Designing a minibinder against a Thermus RelE/ParE family toxin

The target is a type II toxin-antitoxin system toxin of the RelE/ParE family, from Thermus.

Target sequence: MSSAPSSWTIRRKPSFAKDLKRLAKSLYKSDRQREEFLKVLFSFVEVLERHGPSSPLLDAEVMTGGLAPEGHKLYKFYLRPPHTRGASGQMRVLALVNETDQTVDLLMAYTHADYPKQPHPREIRERIEEGGDR

Starting binder, 76 residues: QALSEEEIEEIARQVLAAARERFRPARRDGLSPAERRLYFNQSILLQLNQLARSRGLSPSEADEIARRVKRLYEAQ

In silico complex, binder last:
Amino acid sequence: MSSAPSSWTIRRKPSFAKDLKRLAKSLYKSDRQREEFLKVLFSFVEVLERHGPSSPLLDAEVMTGGLAPEGHKLYKFYLRPPHTRGASGQMRVLALVNETDQTVDLLMAYTHADYPKQPHPREIRERIEEGGDR
Amino acid sequence: QALSEEEIEEIARQVLAAARERFRPARRDGLSPAERRLYFNQSILLQLNQLARSRGLSPSEADEIARRVKRLYEAQ
Repeated sequence: MSSAPSSWTIRRKPSFAKDLKRLAKSLYKSDRQREEFLKVLFSFVEVLERHGPSSPLLDAEVMTGGLAPEGHKLYKFYLRPPHTRGASGQMRVLALVNETDQTVDLLMAYTHADYPKQPHPREIRERIEEGGDR
Repeated sequence: QALSEEEIEEIARQVLAAARERFRPARRDGLSPAERRLYFNQSILLQLNQLARSRGLSPSEADEIARRVKRLYEAQ
């Protein structure tokens, strides 16, 4: 039996930040709805920080297929942006998780209006390999 | 001080009831089962996160409550 540290380090790749900006603009016409969207994202990040990526407060799958570097897991988190329907209401966040270091790198945010299934593995790999400011 | 099993159950039922009231049948029309699950889980996330902050619950306690809420939801 072991206890995990109380917090995780959450990092955002530059392209992830651009994804969020793009989604906020494409999904919403009003600042009020964009604010509601940001509250969902804030709560999501807060749970990642305080609870970790495996918290039952989050909906996630660990992706297989060999894309994750040694010592890492590639997570797909399921979110629903407020005031959306259909494909636009099926948001995903891809993240690279290192359980040893307790870090989460947020790689990509998209909806099924962007990618009906999933981004191509090459694109995901490019996000994993992206350097970035923090 | 850890919550008892009875306290976890009571809080979980309160959260589930609040989530159900917010997600009334009329608002569920037109959503697929998968969409309904995502909407409901996200409502639980927001409510539990707020409750944990206001009542000083630890992350471990909030996680346990979340697991119980999900079990109660799926039992129906």

The structures described here, and every effect on binding, were computed by a structure prediction model; none was measured in a laboratory.

1. The first round made two substitutions in helix 2 of the starting binder, Leu45 to Val and Leu48 to Arg. Together they were predicted to destabilize the complex strongly, and the starting design remained the baseline. Leu45 had packed against the target's Val47 and Leu57, and Leu48 against Leu57 as well. The model gave no reliable placement for the double variant, so its new contacts cannot be read. A plausible reason is that a smaller side chain and a charged one suit this greasy patch poorly, though the two changes cannot be separated.

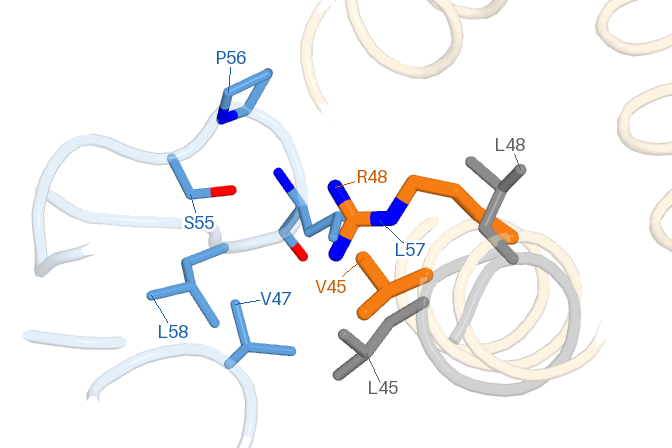
Close-up of Leu45 to Val and Leu48 to Arg, with the old side chains in gray, the new ones in orange and the target's Val47, Ser55, Pro56, Leu57 and Leu58 in blue. In every panel, a dashed line is a polar contact in that particular model; the text goes by what most predictions agree on, which may be fewer bonds.

2. Next came Asp63 to Glu and Arg67 to His, both in helix 3. The predicted effect was strongly negative, and neither was kept. In the baseline, Asp63 hydrogen-bonded to the target's His51 and Ser55 and touched Pro56, which Arg67 also packed against. No dependable pose emerged for the variant. Glu keeps the negative charge of Asp but is longer, which may not fit the same pair of hydrogen bonds; the contribution of His67 is unknown.

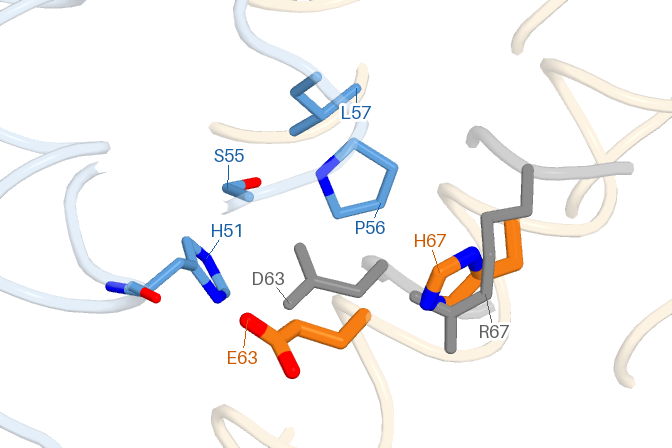
Close-up of Asp63 to Glu and Arg67 to His, with the target's His51, Ser55, Pro56 and Leu57.

3. This round combined Gln42 to Asn in helix 2 with Pro59 to Val at helix 3. The pair was predicted to stabilize the complex by a large margin, and both substitutions were carried forward into a new baseline. Asn42 kept its predecessor's contacts, a side-chain hydrogen bond to the backbone of the target's Arg80 and packing on that residue. Val59 still packed on His51 and added Arg50. Elsewhere, the binder's Leu45 moved from Leu57 to Phe44, Leu46 reached Val40, and Lys70 gained a hydrogen bond to the backbone of Leu58. The wider set of contacts may explain the gain, but it cannot be assigned to either substitution.

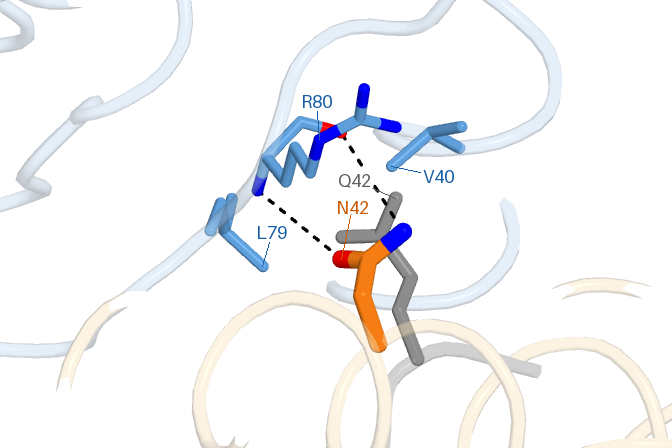
Close-up of Gln42 to Asn, with the target's Val40, Leu79 and Arg80.

4. Two helix 2 positions changed here, Leu38 to Ala and Arg53 to Tyr. The complex was predicted to be strongly destabilized, so the baseline stood. Leu38 had packed on the target's Tyr78, Leu79 and Arg80, while Arg53 had formed a salt bridge with Glu46. The variant's pose was too uncertain to interpret. Ala offers much less surface for packing and Tyr lacks the positive charge, so either loss could have contributed.

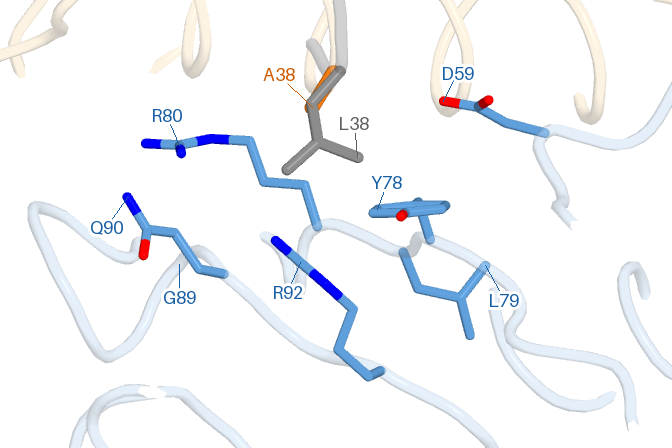
Close-up of Leu38 to Ala, with the target's Asp59, Tyr78, Leu79, Arg80, Gly89, Gln90 and Arg92.

5. Leu38 was changed again, this time to Ile, together with Arg67 to Gln in helix 3. Again the predicted effect was strongly negative, and the baseline did not move. Ile38 kept its packing on the target's Tyr78 but lost Leu79 and Arg80; Gln67 still packed on Pro56. Nearby, Asn42 formed a hydrogen bond to the backbone of Tyr78 but no longer packed on Arg80, and Leu45 shifted from Phe44 back to Leu57. Ile is as hydrophobic as Leu but branches differently, which may account for the narrower contact at position 38. The part played by Gln67 remains open.

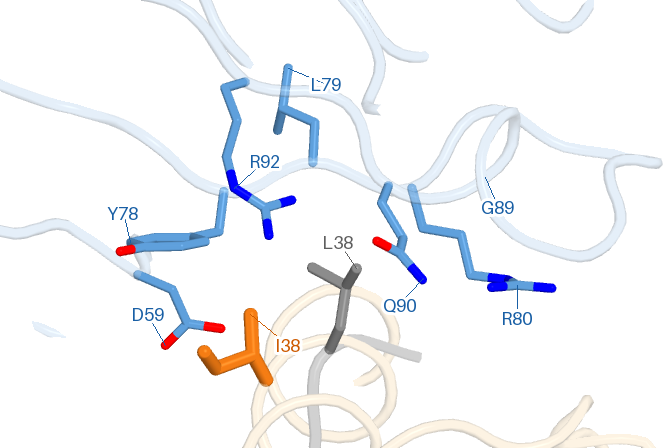
Close-up of Leu38 to Ile, with the target's Asp59, Tyr78, Leu79, Arg80, Gly89, Gln90 and Arg92.

6. In helix 1, Asp29 to Glu was tested alone. It was predicted to leave the complex essentially unchanged, and Asp29 was retained. Asp29 had only grazed the target's Arg85, whereas Glu29 formed a salt bridge with it. The extra length probably let the acid reach its partner, yet the new pairing brought no clear predicted benefit.

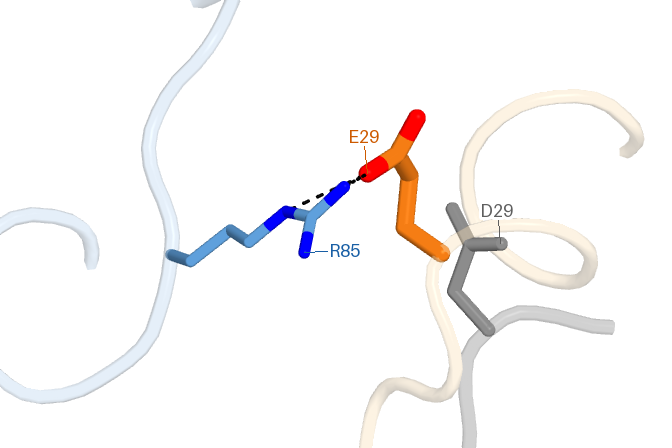
Close-up of Asp29 to Glu, with the target's Arg85.

7. A single substitution followed in helix 2, Leu45 to Met. It was predicted to stabilize the complex, and Met45 joined the baseline. Leu45 had packed on the target's Phe44 and Val47; Met45 kept Phe44, gave up Val47, and gained Leu58 and Leu79. The binder's Leu38 also came to pack on Gln90. Met is hydrophobic, long and flexible, which may help it reach across this patch.

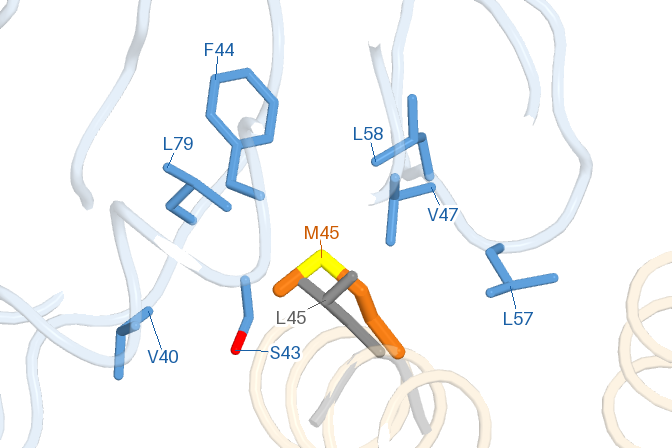
Close-up of Leu45 to Met, with the target's Val40, Ser43, Phe44, Val47, Leu57, Leu58 and Leu79.

8. Arg27 to Glu in helix 1 was paired with Val59 to Leu in helix 3. The predicted effect was strongly negative, and both were dropped. Arg27 had made only slight contact with the target's Arg85, while Val59 had packed on Arg50 and His51. With no trustworthy pose for the variant, the contacts do not show which change did the harm. One possibility is that the bulkier Leu fits less well beside Arg50 and His51.

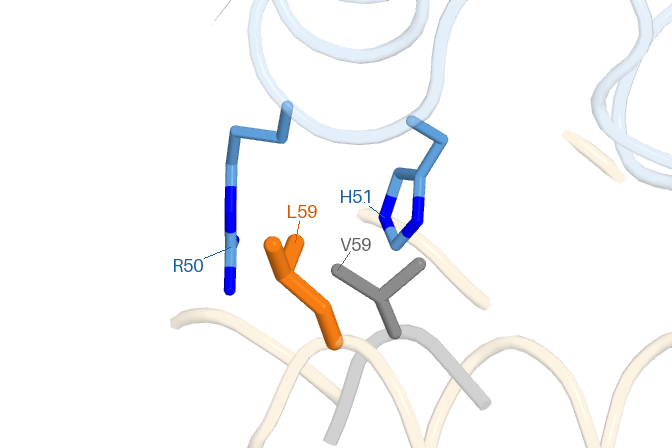
Close-up of Val59 to Leu, with the target's Arg50 and His51.

9. Here Arg53 to Asp, in helix 2, was combined with Leu57 to Val, in the loop that follows. The complex was predicted to be strongly destabilized, and the baseline was kept. Arg53 had been in a salt bridge with the target's Glu46. Asp53 instead sat near that residue with the same charge, although it did form a salt bridge with Arg50. Leu57 had made only marginal contact with Arg50, and Val57 made none that lasted. Met45 also lost Leu79. Repulsion between Asp53 and Glu46 is a reasonable suspect, but the pair was not separated.

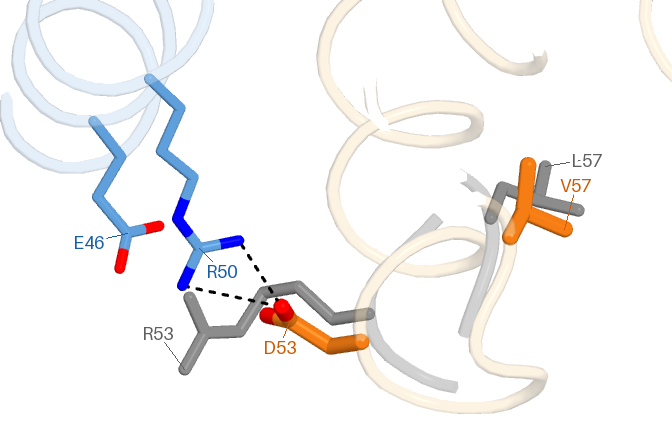
Close-up of Arg53 to Asp and Leu57 to Val, with the target's Glu46 and Arg50.

10. Met45 to Gln and Ala52 to Gly, both in helix 2, were tried together. They were predicted to destabilize the complex strongly, leaving the baseline in place. Met45 had packed on the target's Phe44, Leu58 and Leu79, and Ala52 had lightly touched Arg50. The variant could not be placed with confidence. Gln is similar in length to Met but polar, a likely poor match for hydrophobic neighbors; Gly, which makes helices more flexible, may also have contributed.

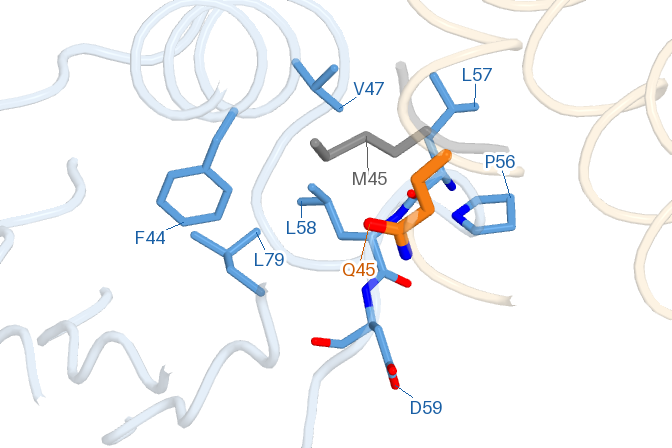
Close-up of Met45 to Gln, with the target's Phe44, Val47, Pro56, Leu57, Leu58, Asp59 and Leu79.

11. Arg27 was revisited in helix 1, now as Arg27 to Ile on its own. The predicted effect was close to neutral, and Arg27 stayed. Its faint contact with the target's Arg85 disappeared, and Leu38 no longer packed on Gln90. Since the original side chain did so little at the interface, its removal plausibly cost little.

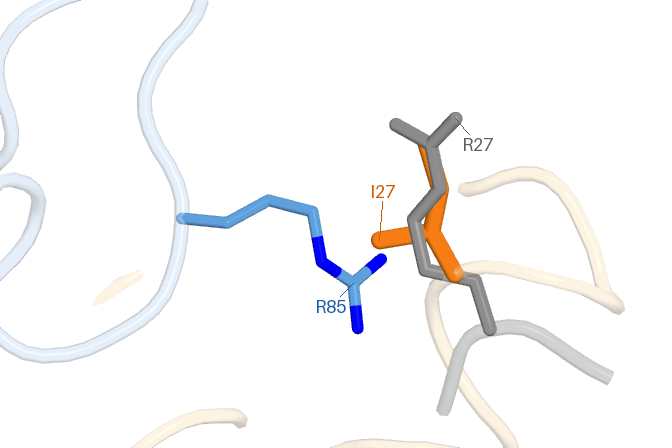
Close-up of Arg27 to Ile, with the target's Arg85.

12. This round joined Phe23 to Asn in helix 1 with Gln47 to Leu in helix 2. The pair was predicted to stabilize the complex, and both substitutions entered the baseline. None of the old or new side chains held a steady contact with the target. The one listed change at the interface was a loss, the salt bridge between the binder's Arg53 and the target's Glu46. The contacts therefore do not explain the gain, nor do they show which substitution mattered.

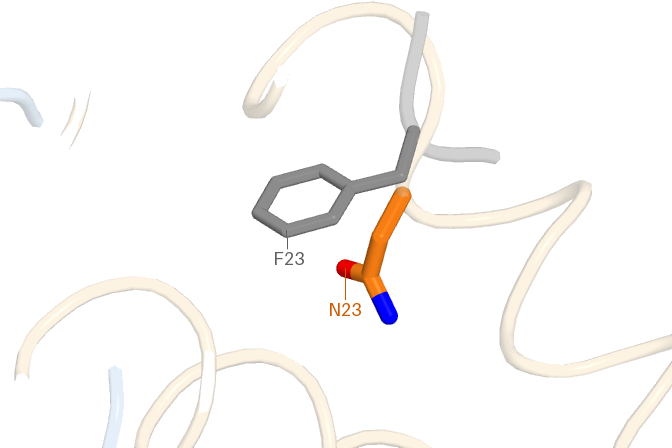
Close-up of Phe23 to Asn, with no target residue near enough to be drawn.

13. Glu35 to Gln and Ala52 to Ser, both in helix 2, were the next substitutions. Their combined predicted effect was negligible, so the baseline was left alone. Glu35 had hydrogen-bonded to the target's Gln90; Gln35 only brushed Gly86 and Gln90. Ser52, by contrast, gained a hydrogen bond to Arg50 where Ala52 had no steady contact. The loss and the gain may have offset each other.

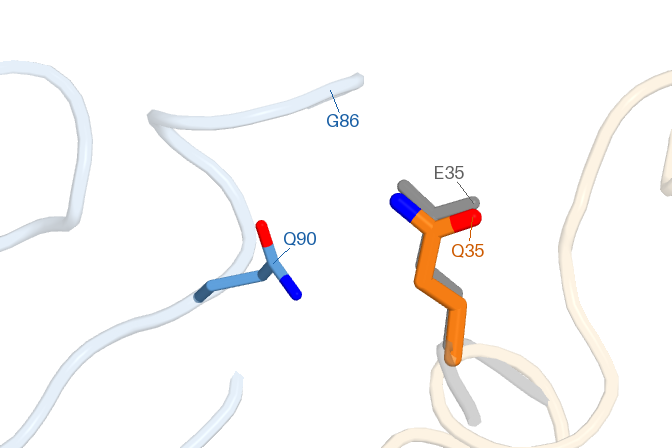
Close-up of Glu35 to Gln, with the target's Gly86 and Gln90.

14. Helix 2 received Met45 to Glu and helix 3 received Asp63 to Gly. The prediction was strongly negative, and neither was adopted. Met45 had packed on the target's Phe44, Leu58 and Leu79, while Asp63 had hydrogen-bonded to His51 and Ser55. No reliable pose was obtained. The round placed a charge in a hydrophobic patch and removed a side chain that formed hydrogen bonds, and either change could plausibly be harmful.

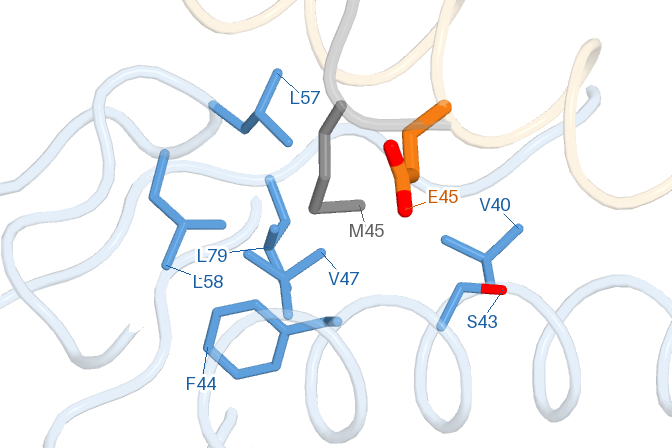
Close-up of Met45 to Glu, with the target's Val40, Ser43, Phe44, Val47, Leu57, Leu58 and Leu79.

15. Ala62 to Val, in helix 3, was examined by itself. This one substitution was predicted to destabilize the complex strongly, and Ala62 was kept. Ala62 had lightly touched the target's His51 and Leu57, and Val62 packed on both. Arg53 also regained its salt bridge with Glu46. Against that, Leu38 lost Gln90, and Met45 lost Leu58 and Leu79. The added bulk may have gained local contact at the expense of packing in helix 2.

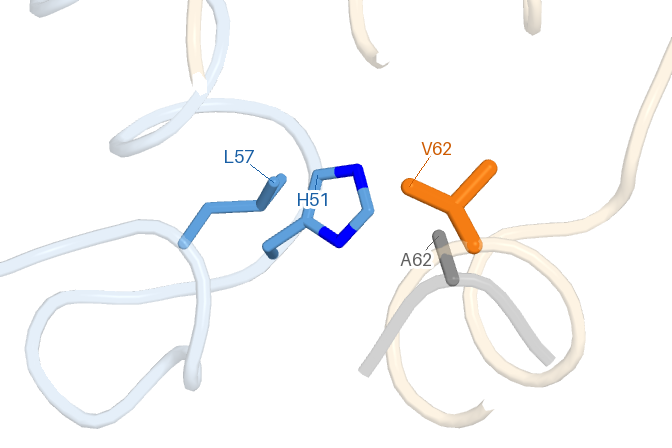
Close-up of Ala62 to Val, with the target's His51 and Leu57.

16. Leu46 to Pro in helix 2 was combined with Lys70 to Tyr in helix 3. The complex was predicted to be strongly destabilized, and the baseline held. Leu46 had packed on the target's Val40, and Lys70 had hydrogen-bonded to the backbone of Pro56 and Leu58. The variant's pose was not dependable. Proline commonly disrupts helices, which is a likely problem here, but the effect of Tyr70 cannot be isolated.

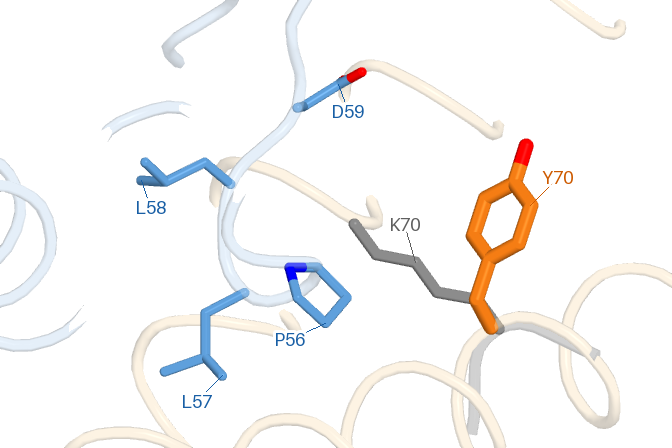
Close-up of Lys70 to Tyr, with the target's Pro56, Leu57, Leu58 and Asp59.

17. Met45 to Phe in helix 2 was joined by Leu57 to Trp in the loop. Together they were predicted to make almost no difference, and neither was carried forward. Phe45 packed on the target's Ser43, Phe44, Val47 and Leu58, giving up Leu79. The backbone of Trp57 hydrogen-bonded to Arg50, and Arg53 recovered its salt bridge with Glu46. Phe is also large and hydrophobic, which may be why this exchange was tolerated.

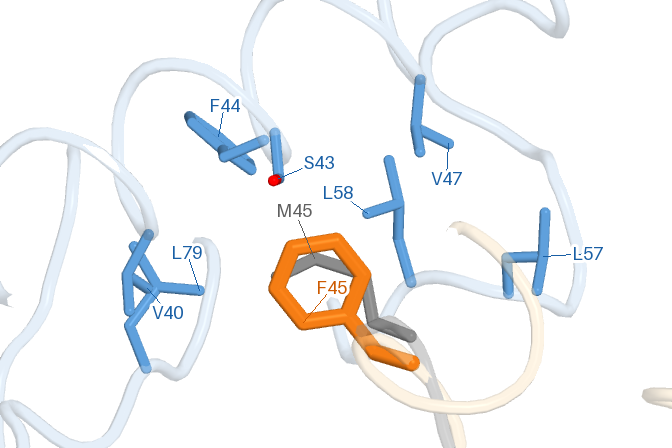
Close-up of Met45 to Phe, with the target's Val40, Ser43, Phe44, Val47, Leu57, Leu58 and Leu79.

18. Arg53 to Lys in helix 2 and Lys70 to Val in helix 3 were tested as a pair. The predicted effect was negative, though not among the most severe, and the baseline was unchanged. Arg53 had packed on the target's Glu46 with the like-charged Arg50 nearby; Lys53 formed a salt bridge with Glu46. Val70 lost the hydrogen bonds to the backbone of Pro56 and Leu58, and the backbone of Asp29 gained one to Arg85. Val's side chain cannot hydrogen-bond, so the loss at position 70 is a likely cause, though not an isolated one.

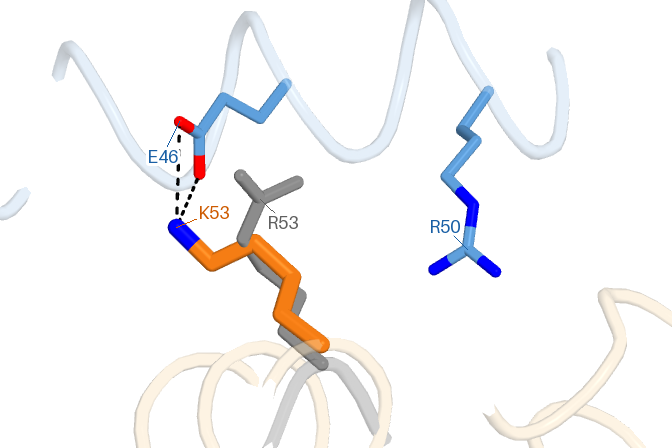
Close-up of Arg53 to Lys, with the target's Glu46 and Arg50.

19. Arg53 to Leu, in helix 2, was paired with Arg67 to Lys, in helix 3. They were predicted to destabilize the complex strongly, and both were rejected. Leu53 packed on the target's Arg50 but no longer on Glu46, while Lys67 kept the packing on Pro56. Leu38 also lost Gln90. Replacing a positive side chain beside Glu46 with an uncharged one may have hurt, but Lys67 could have contributed too.

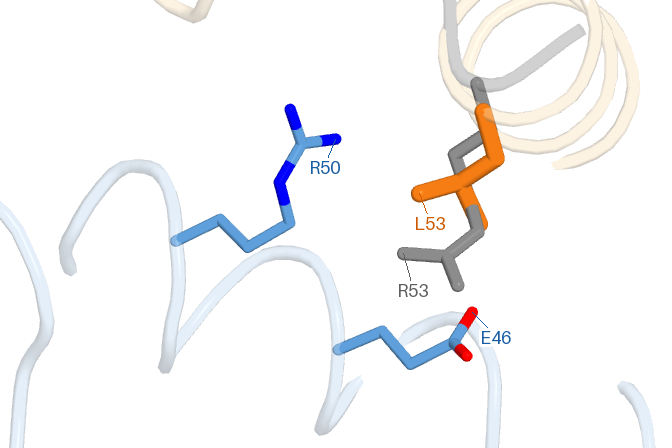
Close-up of Arg53 to Leu, with the target's Glu46 and Arg50.

The best design overall was the baseline set in round 12, carrying Phe23 to Asn, Gln42 to Asn, Leu45 to Met, Gln47 to Leu and Pro59 to Val. It was predicted to form a much more stable complex than the starting binder.

Final binder: QALSEEEIEEIARQVLAAARERNRPARRDGLSPAERRLYFNNSIMLLLNQLARSRGLSVSEADEIARRVKRLYEAQ

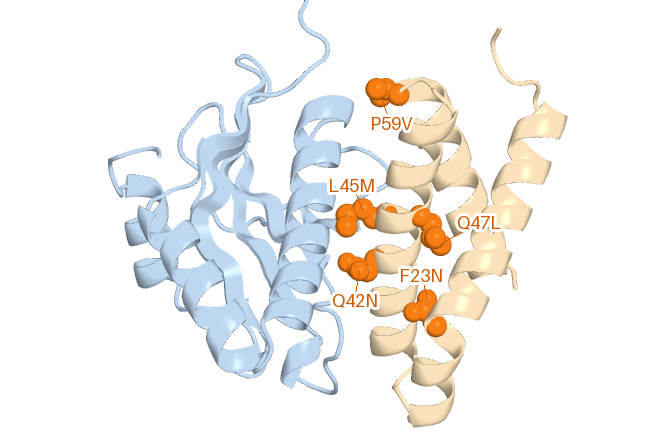
The whole final complex, with the target in pale blue, the binder in pale orange and the side chains that differ from the start as orange spheres.

What the predictions favor is a binder that presents helices 2 and 3 to this target. In helix 2, position 45 calls for a large hydrophobic side chain facing Phe44, Leu58 and Leu79. Met did best there and Phe was tolerated, while Val, Gln and Glu appeared only in pairs that fared badly. Leu38 is best left as Leu beside Tyr78 and Leu79, since Ala and Ile both came with large losses, again in pairs. Asn42 suits the backbone of Arg80, and Leu46 and Leu48 supply further hydrophobic contact.

Position 53, near both Glu46 and Arg50, is best kept as Arg; Tyr, Asp, Lys and Leu all belonged to losing pairs. In helix 3, the predictions favor Asp63 for His51 and Ser55, Lys70 for the backbone of Pro56 and Leu58, and Val59 beside Arg50 and His51. Arg67 is the safer choice against Pro56, although its replacements were never tested alone. Ala62 should stay small, the clearest warning of the set because Val was tested there by itself.

The things to avoid are polar or charged groups in the hydrophobic patch, proline within helix 2, and extra bulk at position 62. New contacts are not a goal in themselves: a salt bridge to Arg85 brought no clear gain, and the benefit of the pair at positions 23 and 47 has no explanation in the contacts.